# Nanobody replacements against a *Dreissena polymorpha* C-type lectin domain-containing protein

The target is a C-type lectin domain-containing protein from *Dreissena polymorpha*.

Target sequence: MRLIIVLSFVVSQCIVSYQQSMTRCPDGWVYFRQSCYQFADEMKFSLTEATHHCSSRHAHLAKVESKAEDLFLQDFAGRLYKHVPDHTFANSFWLGGTDSNIEGIWTWYSDDSDLIYTSWPQGHPGPTGDHQDCLILFAPNNYQWYDFECEILAHPLCEIELNVEAAAVVIG

Starting nanobody, numbered sequentially along the chain: QVQLVESGGGLVQPRGSLRLSCAASGFTSRALSMSWYRQAPGKEREMVSTIYYSIDFTNYSDSVKGRFTISRDNAKNTVYLHMNSLKPEDTAVYYCNAESSSGNPWGQGTQVTVSS

The two are predicted to dock like this:
Amino acid sequence: MRLIIVLSFVVSQCIVSYQQSMTRCPDGWVYFRQSCYQFADEMKFSLTEATHHCSSRHAHLAKVESKAEDLFLQDFAGRLYKHVPDHTFANSFWLGGTDSNIEGIWTWYSDDSDLIYTSWPQGHPGPTGDHQDCLILFAPNNYQWYDFECEILAHPLCEIELNVEAAAVVIG
Amino acid sequence: QVQLVESGGGLVQPRGSLRLSCAASGFTSRALSMSWYRQAPGKEREMVSTIYYSIDFTNYSDSVKGRFTISRDNAKNTVYLHMNSLKPEDTAVYYCNAESSSGNPWGQGTQVTVSS
């Protein structure tokens, strides 16, 4: 019983890796834990334009649901600019979080779900809600979460969730 | 039309201090940030410090951390760079730059020379 459980986990890891290489992430996208991410760092858009960019690729602005996902995004974004001596706002990425509907209540734009996991630095989101309704991975402070005006220009960070049922079928 | 005017540059001895000013005018709305950049002869222009208006955050390049302080006076629409413990390596033309919805204007620059 215990050996079978351990073997099943090892096989599941190999199958997910194999499916990623053969069927899953588009060229230039990054695989992490059942999702593909595009760090679209060649373009800068308002939130609305960034949303359209992701939608045209059958994706959405990234939805961060766990500390592991947050740390991955922060680490990968930082490594994209490891050769740049200073990280300015120009290196920042849009995430899909907003409080535009109800000030102070943050939701994911893609599915209107509440933010359960958060990664705000102390004092954020800001005490006023005026014009700061959109969520940025903020390059100057190690890609932590900051609230900014939705009309500023930043890089899209797009996400596609992958279908995990193919891995389960192989196991079962 | 948005204008940025730097002042306060000059000749200073090593370990001396200097305060640069960047006066802004012509904005219809507040900028996202104001930055100081510098360019030494034969080198690329580099970021020195940035202050943000909408959030409580300032940024410094590693070469100036602990020696320079950026600050702002919103009533005067002015950003300052307080430079302490100046070194010959700090010799450069210092420029201010705004990031805003109206564009990203540059000032004309002010020369800082640190000599012994």
């Amino acid at each position: 019983m215990r050996l079978i459980i351990v073997l099943s986990f090892v096989v599941s890891q190999c199958i997910v890796s194999y499916q990623q290489s053969m069927t899953r992430c588009p060229d230039g996208w990054v695989y992490f834990r059942q999702s593909c991410y595009q760090f679209a760092d060649e373009m800068k858009f308002s939130l609305t334009e960034a949303t359209h960019h992701c939608s045209s690729r059958h994706a959405h602005l990234a939805k961060v649901e766990s500390k592991a996902e947050d740390l991955f995004l922060q680490d990968f974004a930082g490594r994209l600019y490891k050769h740049v001596p200073d990280h300015t706002f120009a290196n920042s990425f849009w995430l899909g979080g907003t409080d535009s509907n109800i000030e102070g209540i943050w939701t994911w734009y893609s599915d209107d779900s509440d933010l359960i996991y958060t990664s705000w630095p102390q004092g954020h989101p800001g005490p006023t809600g005026d014009h700061q309704d959109c969520l940025i991975l903020f390059a100057p402070n190690n890609y932590q979460w900051y609230d900014f005006e939705c009309e500023i220009l930043a890089h899209p960070l797009c996400e596609i969730e992958l279908n995990v049922e193919a891995a389960a079928v192989v196991i079962g | 039309q948005v204008q940025l005017v730097e002042s306060g540059g000059g000749l200073v001895q090593p370990r001396g201090s200097l305060r640069l000013s960047c006066a802004a005018s012509g904005f219809t709305s507040r900028a996202l940030s104001m930055s100081w950049y510098r360019q030494a002869p034969g080198k690329e222009r580099e970021m020195v410090s940035t202050i943000y208006y909408s959030i409580d955050f300032t940024n410094y390049s590693d070469s100036v951390k602990g020696r320079f302080t950026i600050s702002r006076d919103n009533a005067k629409n002015t950003v300052y760079l307080h430079m302490n413990s100046l070194k010959p390596e700090d010799t450069a033309v210092y420029y201010c730059n705004a990031e805003s919805s109206s564009g990203n204007p540059w000032g004309q620059g002010t020369q800082v020379t640190v000599s012994s």

All structures and outcomes here are computational predictions, not laboratory measurements.

## Round 1: D56L

D56L performs about as well in silico as the starting design, which remains the parent. In CDR2, D56 only grazes target H124, whereas L56 hydrogen-bonds to it through its own backbone. The leucine side chain finds no hydrophobic partner, which may explain why it adds nothing.

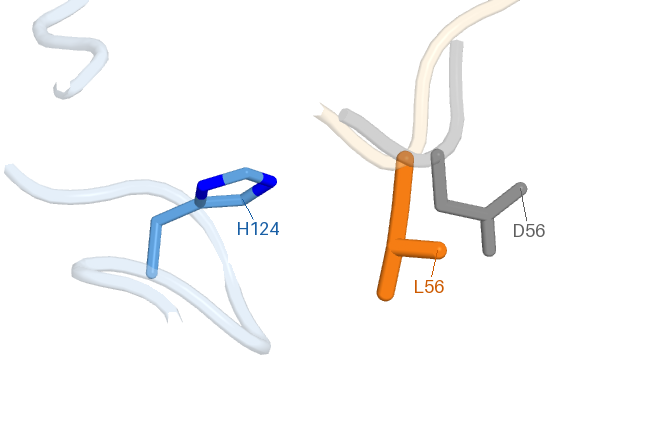
D56L beside target H124, with the old side chain in gray, the new one in orange and the target in blue. The close-ups each come from a single predicted structure, whose polar contacts are dashed; the text follows the consensus of the predictions, so the two can differ.

## Round 2: A31F/S54K/I55V/S102Y

A31F/S54K/I55V/S102Y outperforms the parent in silico and takes its place. In CDR2, K54 keeps the backbone hydrogen bond to target Q132 and turns serine's hydrogen bond with target E149 into a salt bridge. The smaller V55 still rests against target H124, Y146 and F148 but no longer reaches F138. Neither F31 in CDR1 nor Y102 in CDR3 makes steady contact.

Elsewhere, binder Y52 gains contact with target P140, and binder E99 now meets target F89 and hydrogen-bonds to the A90 backbone. Charge pairing plausibly helps, but no single replacement can be credited.

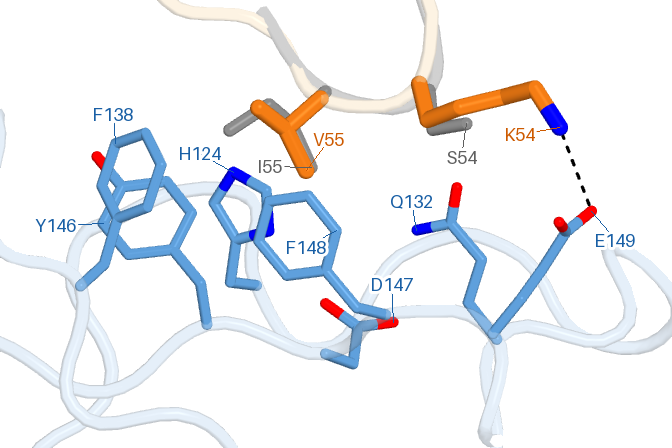
I55V and S54K with target H124, Q132, Y146, F148 and E149.

## Round 3: L32R/Y52S/E99L

L32R/Y52S/E99L underperforms sharply in silico and is discarded. In the parent, L32 of CDR1 lies against target F89, F148 and I152, Y52 bonds to the target F89 backbone while touching F138 and P140, and E99 bonds to the target A90 backbone. The variant cannot be placed reliably. Putting a charge against a hydrophobic patch and removing two hydrogen-bonding side chains could all contribute.

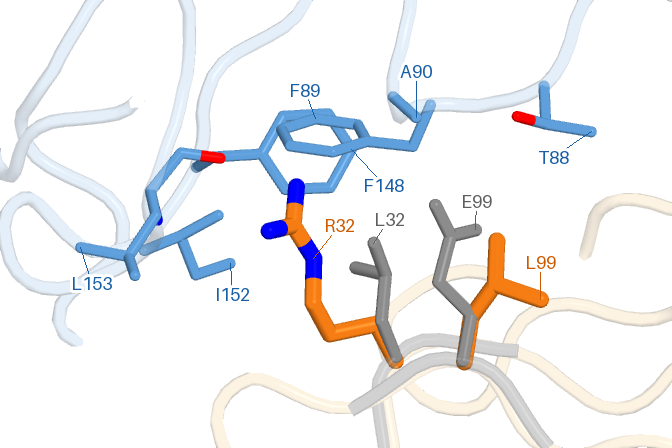
L32R and E99L laid onto the parent's pose, near target F89, A90, F148 and I152.

## Round 4: L32I/S33P/K54R/V55T

With L32I/S33P/K54R/V55T, the design greatly underperforms in silico, so the parent stands. No dependable binding mode emerges. Binder S33 has no steady contact, but proline could distort CDR1 next to position 32, while T55 would bring a hydroxyl toward target Y146 and F148. These effects cannot be separated from those of the conservative replacements at 32 and 54.

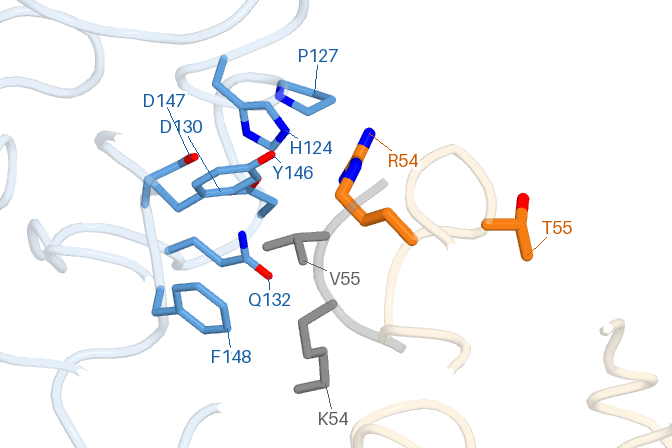
K54R and V55T overlaid on the parent's pose, with target H124, Q132, Y146 and F148.

## Round 5: M34V/V55T/D56G

M34V/V55T/D56G is dropped after underperforming by a wide margin in silico. T55 keeps valine's contacts with target H124, Y146 and F148, G56 loses a marginal touch on H124, and CDR1 position 34 stays off the interface. Binder K54 loses its salt bridge to target E149. A polar threonine may suit the aromatic surface poorly, or V34 may alter the nanobody's internal packing.

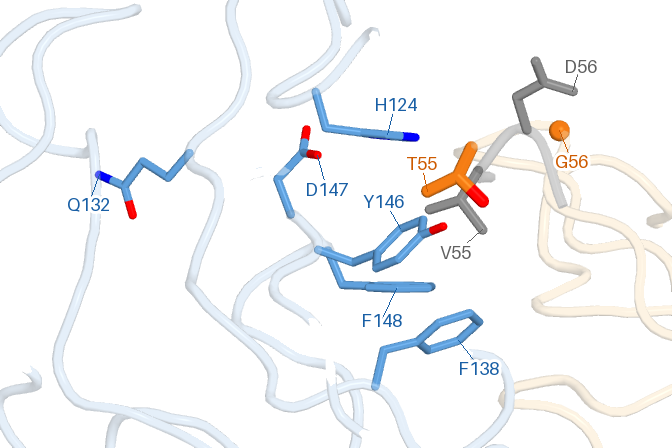
V55T and D56G near target H124, Y146 and F148.

## Round 6: T28L/V55I/D56G

In silico, T28L/V55I/D56G roughly matches the parent, which is retained. I55 reaches target F138 as well as Y146 and F148, and its backbone hydrogen-bonds to H124. Neither L28 in CDR1 nor G56 engages the target, and binder E99 loses its contacts with target F89 and A90. The gains and losses may cancel.

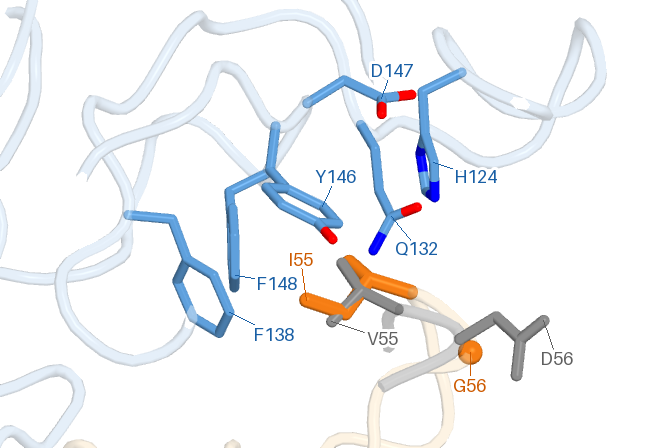
V55I and D56G with target H124, F138, Y146 and F148.

## Round 7: L32I/D56Y/F57Y/E99Y

L32I/D56Y/F57Y/E99Y underperforms in silico and is not kept. I32 retains target F89 and I152 but loses F148, and Y56 merely brushes target H124 and Y146. In CDR2, Y57 preserves phenylalanine's contacts with target F138, P140 and N141 and adds a hydrogen bond to the P140 backbone. Y99 lies against target F89 and A90, trading the A90 backbone bond for one to K44. The new hydrogen bonds bring no net benefit, and the contacts identify no single cause.

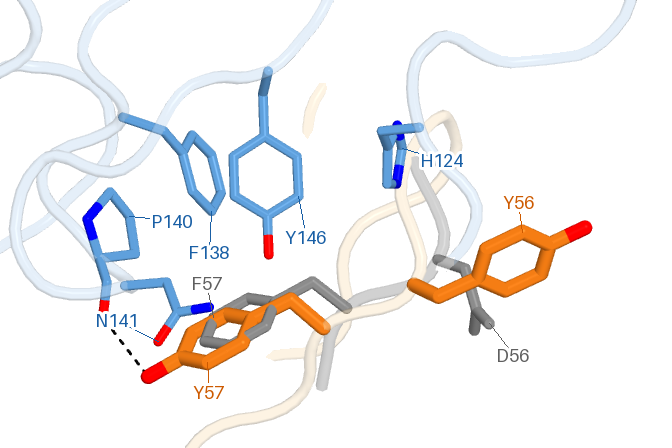
F57Y and D56Y beside target H124, F138, P140, N141 and Y146.

## Round 8: Y52R

Y52R alone underperforms severely in silico and is rejected. The parent's tyrosine combines a hydrogen bond to the target F89 backbone with packing against F138 and P140, whereas the variant yields no credible complex. Arginine can donate hydrogen bonds, but its flexible, charged chain is probably a poor substitute for a ring on this nonpolar surface.

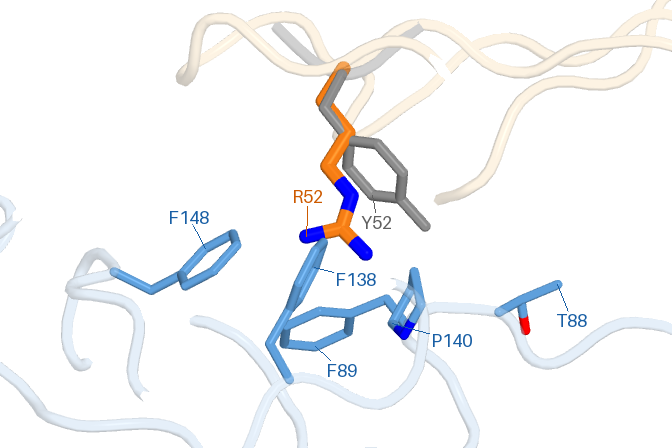
Y52R laid onto the parent's pose, among target F89, F138 and P140.

## Round 9: L32F/K54S/F57L

The parent far outperforms L32F/K54S/F57L in silico and is kept. The variant's placement is too uncertain to assign contacts. F32 may crowd target F89 and F148, S54 cannot form a salt bridge, and L57 removes the ring that lies against target F138 and P140. Serine occupies position 54 in the starting design, so it is unlikely to explain the lost binding mode alone.

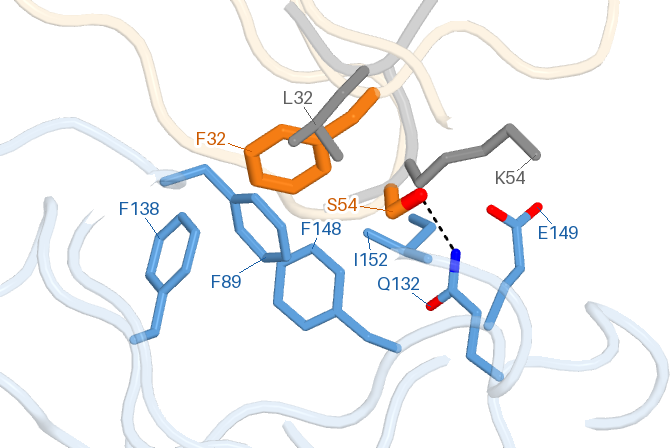
L32F and K54S with target F89, Q132, F148 and E149.

## Round 10: Y52F/V55Y/F57W/E99D

Y52F/V55Y/F57W/E99D underperforms heavily in silico and is set aside. No trustworthy arrangement is predicted. F52 lacks the hydroxyl for bonding to the target F89 backbone, and the shorter D99 may not reach target A90. Y55 and W57 add bulk at positions already in contact with the target, so any of the four could be responsible.

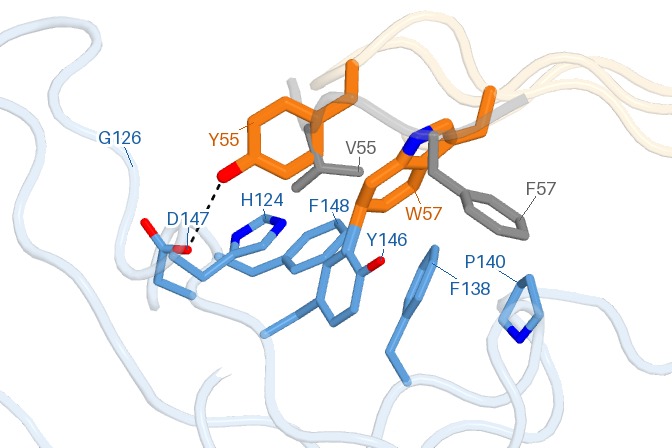
V55Y and F57W near target H124, F138, P140, Y146 and F148.

## Round 11: E99V

On its own, E99V greatly underperforms in silico, leaving the parent unchanged. The variant has no well-defined position on the target. Short, branched valine cannot reproduce glutamate's reach along target F89 or offer a side-chain hydrogen bond. Because round 6 loses the E99 contacts without penalty, an effect on CDR3 shape may also be involved.

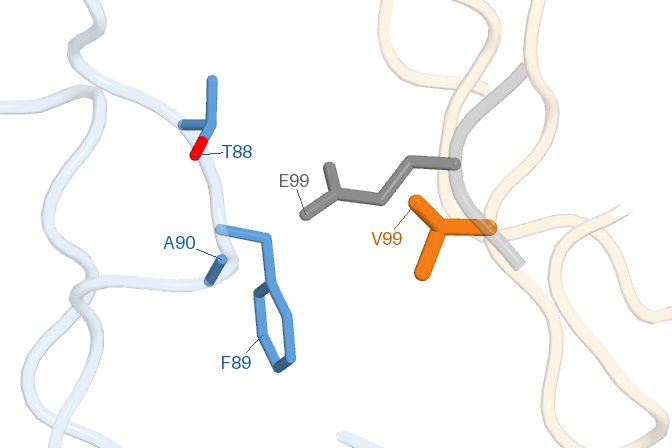
E99V beside target T88, F89 and A90.

## Round 12: Y52K

Y52K underperforms drastically in silico and is discarded. As with arginine, the complex cannot be modelled with confidence. Both results suggest that a flexible cation cannot replace the tyrosine that covers target F138 and P140 and bonds to F89.

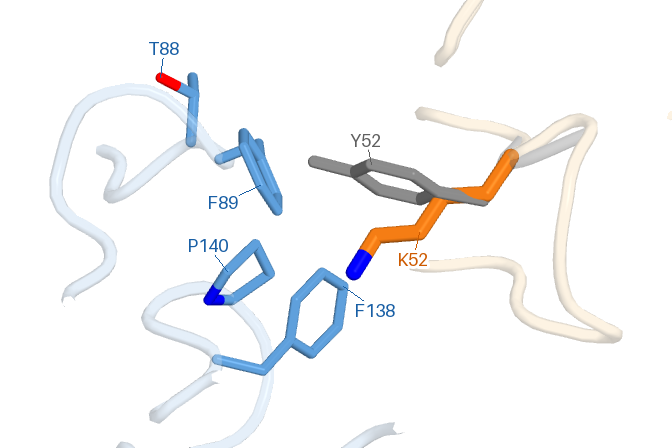
Y52K overlaid on the parent's pose, with target T88, F89, F138 and P140.

## Round 13: L32F/Y52L/D56N

In silico, L32F/Y52L/D56N underperforms by a large margin and goes no further. Its binding mode is unresolved. L52 is hydrophobic but lacks both the ring and the hydroxyl of tyrosine, and F32 may again be too bulky beside target F89. N56 seems the least likely cause, since this peripheral position tolerates leucine and glycine.

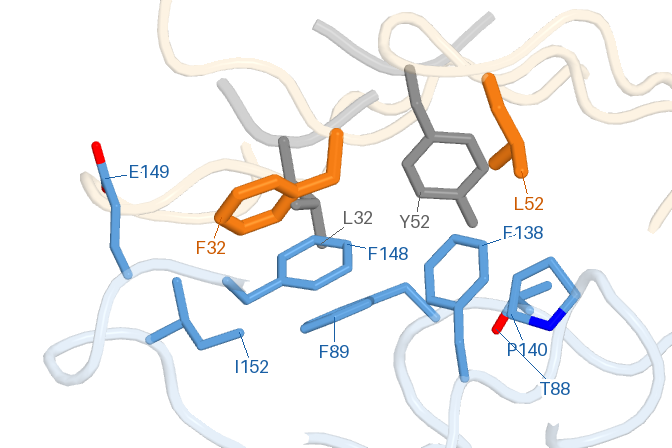
L32F and Y52L among target F89, F138, P140, F148 and I152.

## Round 14: S33R/M34V/D56G/S101R

S33R/M34V/D56G/S101R underperforms the parent in silico and is not adopted. None of the new residues, spread across all three CDRs, contacts the target steadily. Binder K54 shifts its salt bridge from target E149 to D133 and gains contact with D147 and F148, while binder E99 lets go of target F89 and A90. The penalty appears indirect, perhaps arising from altered loop shape or added positive charge.

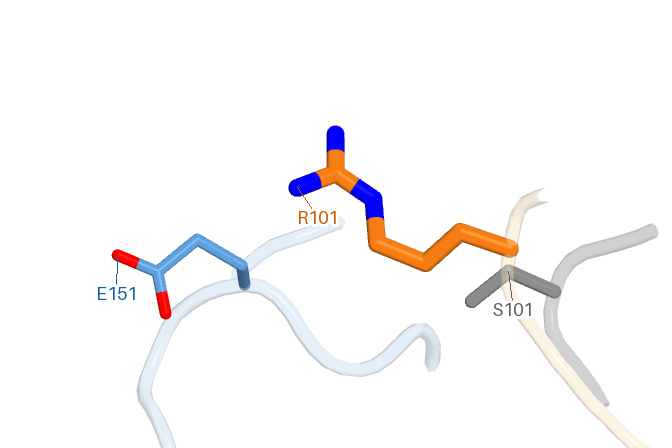
S101R with target E151.

## Round 15: L32I/Y53F/D56G

L32I/Y53F/D56G outperforms in silico and becomes the parent. I32 keeps target F89 but gives up F148 and I152. CDR2 position 53 makes no steady contact before or after, and G56 no longer grazes target H124.

The gains lie elsewhere. Binder K54 exchanges target E149 for D133 as its salt-bridge partner and leans on F148, and binder S101 hydrogen-bonds to the target L153 backbone. Unlike in round 14, E99 keeps its contacts. The loops may settle more favorably, although no one replacement is isolated as the cause.

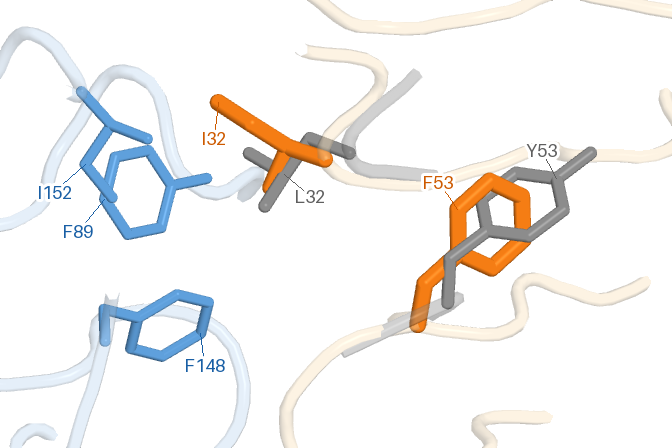
L32I and Y53F near target F89, F148 and I152.

## Round 16: I32R

I32R underperforms sharply in silico, and isoleucine stays. The parent's I32 rests on target F89, but the variant cannot be positioned reliably. As round 3 also suggests, a long, charged side chain probably does not suit this hydrophobic patch.

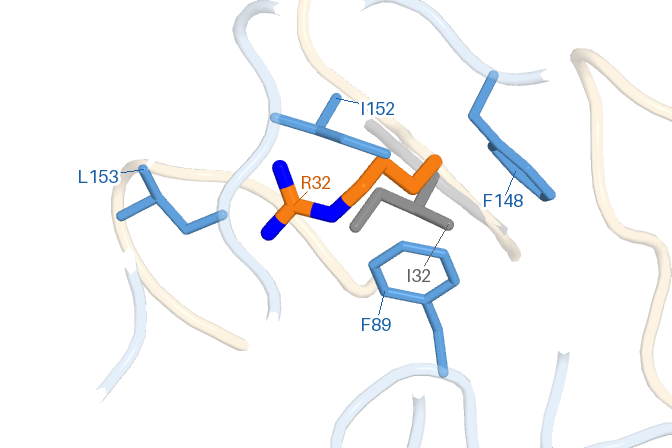
I32R laid onto the parent's pose, beside target F89, F148, I152 and L153.

## Round 17: G103E

With G103E, the design outperforms the parent in silico and is carried forward. Neither glycine nor glutamate at this CDR3 position makes steady contact, but neighboring Y102 now settles against target L153. Replacing a flexible glycine may favor a loop shape that presents the tyrosine to the target.

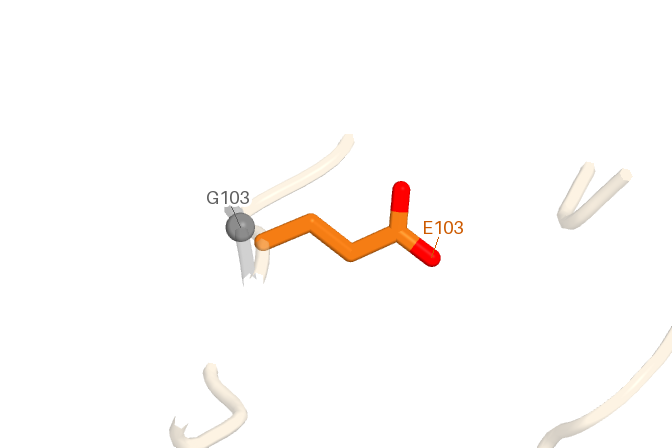
G103E, with no target residue close enough to be drawn.

## Combined replacements: A31F/L32I/Y53F/S54K/I55V/D56G/S102Y/G103E

The best design combines rounds 2, 15 and 17. It far outperforms the starting nanobody in silico, and its interface is predicted with confidence.

Final sequence: QVQLVESGGGLVQPRGSLRLSCAASGFTSRFISMSWYRQAPGKEREMVSTIYFKVGFTNYSDSVKGRFTISRDNAKNTVYLHMNSLKPEDTAVYYCNAESSYENPWGQGTQVTVSS

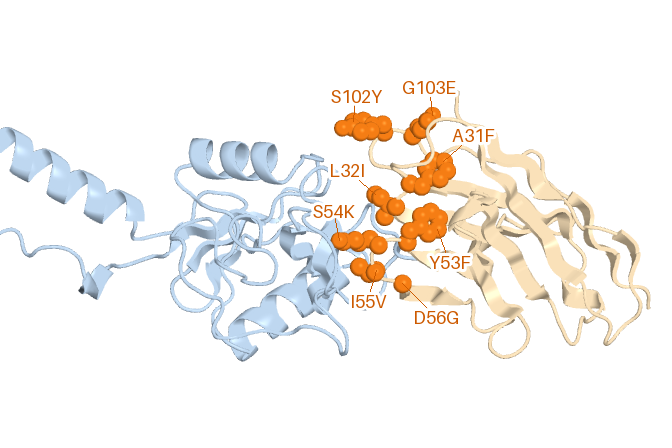
The whole final complex, with the target in pale blue, the binder in pale orange and side chains that differ from the start as orange spheres.

The predictions favor a binder that covers the target's exposed aromatic residues with well-sized, largely nonpolar side chains. Tyrosine at 52 bonds to the target F89 backbone and covers F138 and P140, while phenylalanine at 57 meets target F138, P140 and N141. Leucine or isoleucine at 32 suits target F89, and valine or isoleucine at 55 suits target H124, Y146 and F148.

Around this core, the favored design has lysine at 54 paired with target D133 or E149, glutamate at 99 along the target F89 and A90 backbone, and framework M47 against target D86. Binder S101 and Y102 engage target L153, apparently with indirect help from E103. Position 56 needs no side chain.

The clearest replacements to avoid are arginine at 32, arginine or lysine at 52, and valine at 99. Phenylalanine at 32, valine at 34, threonine at 55 and other departures from Y52, F57 or E99 also look unfavorable, but appear only in combination with other replacements.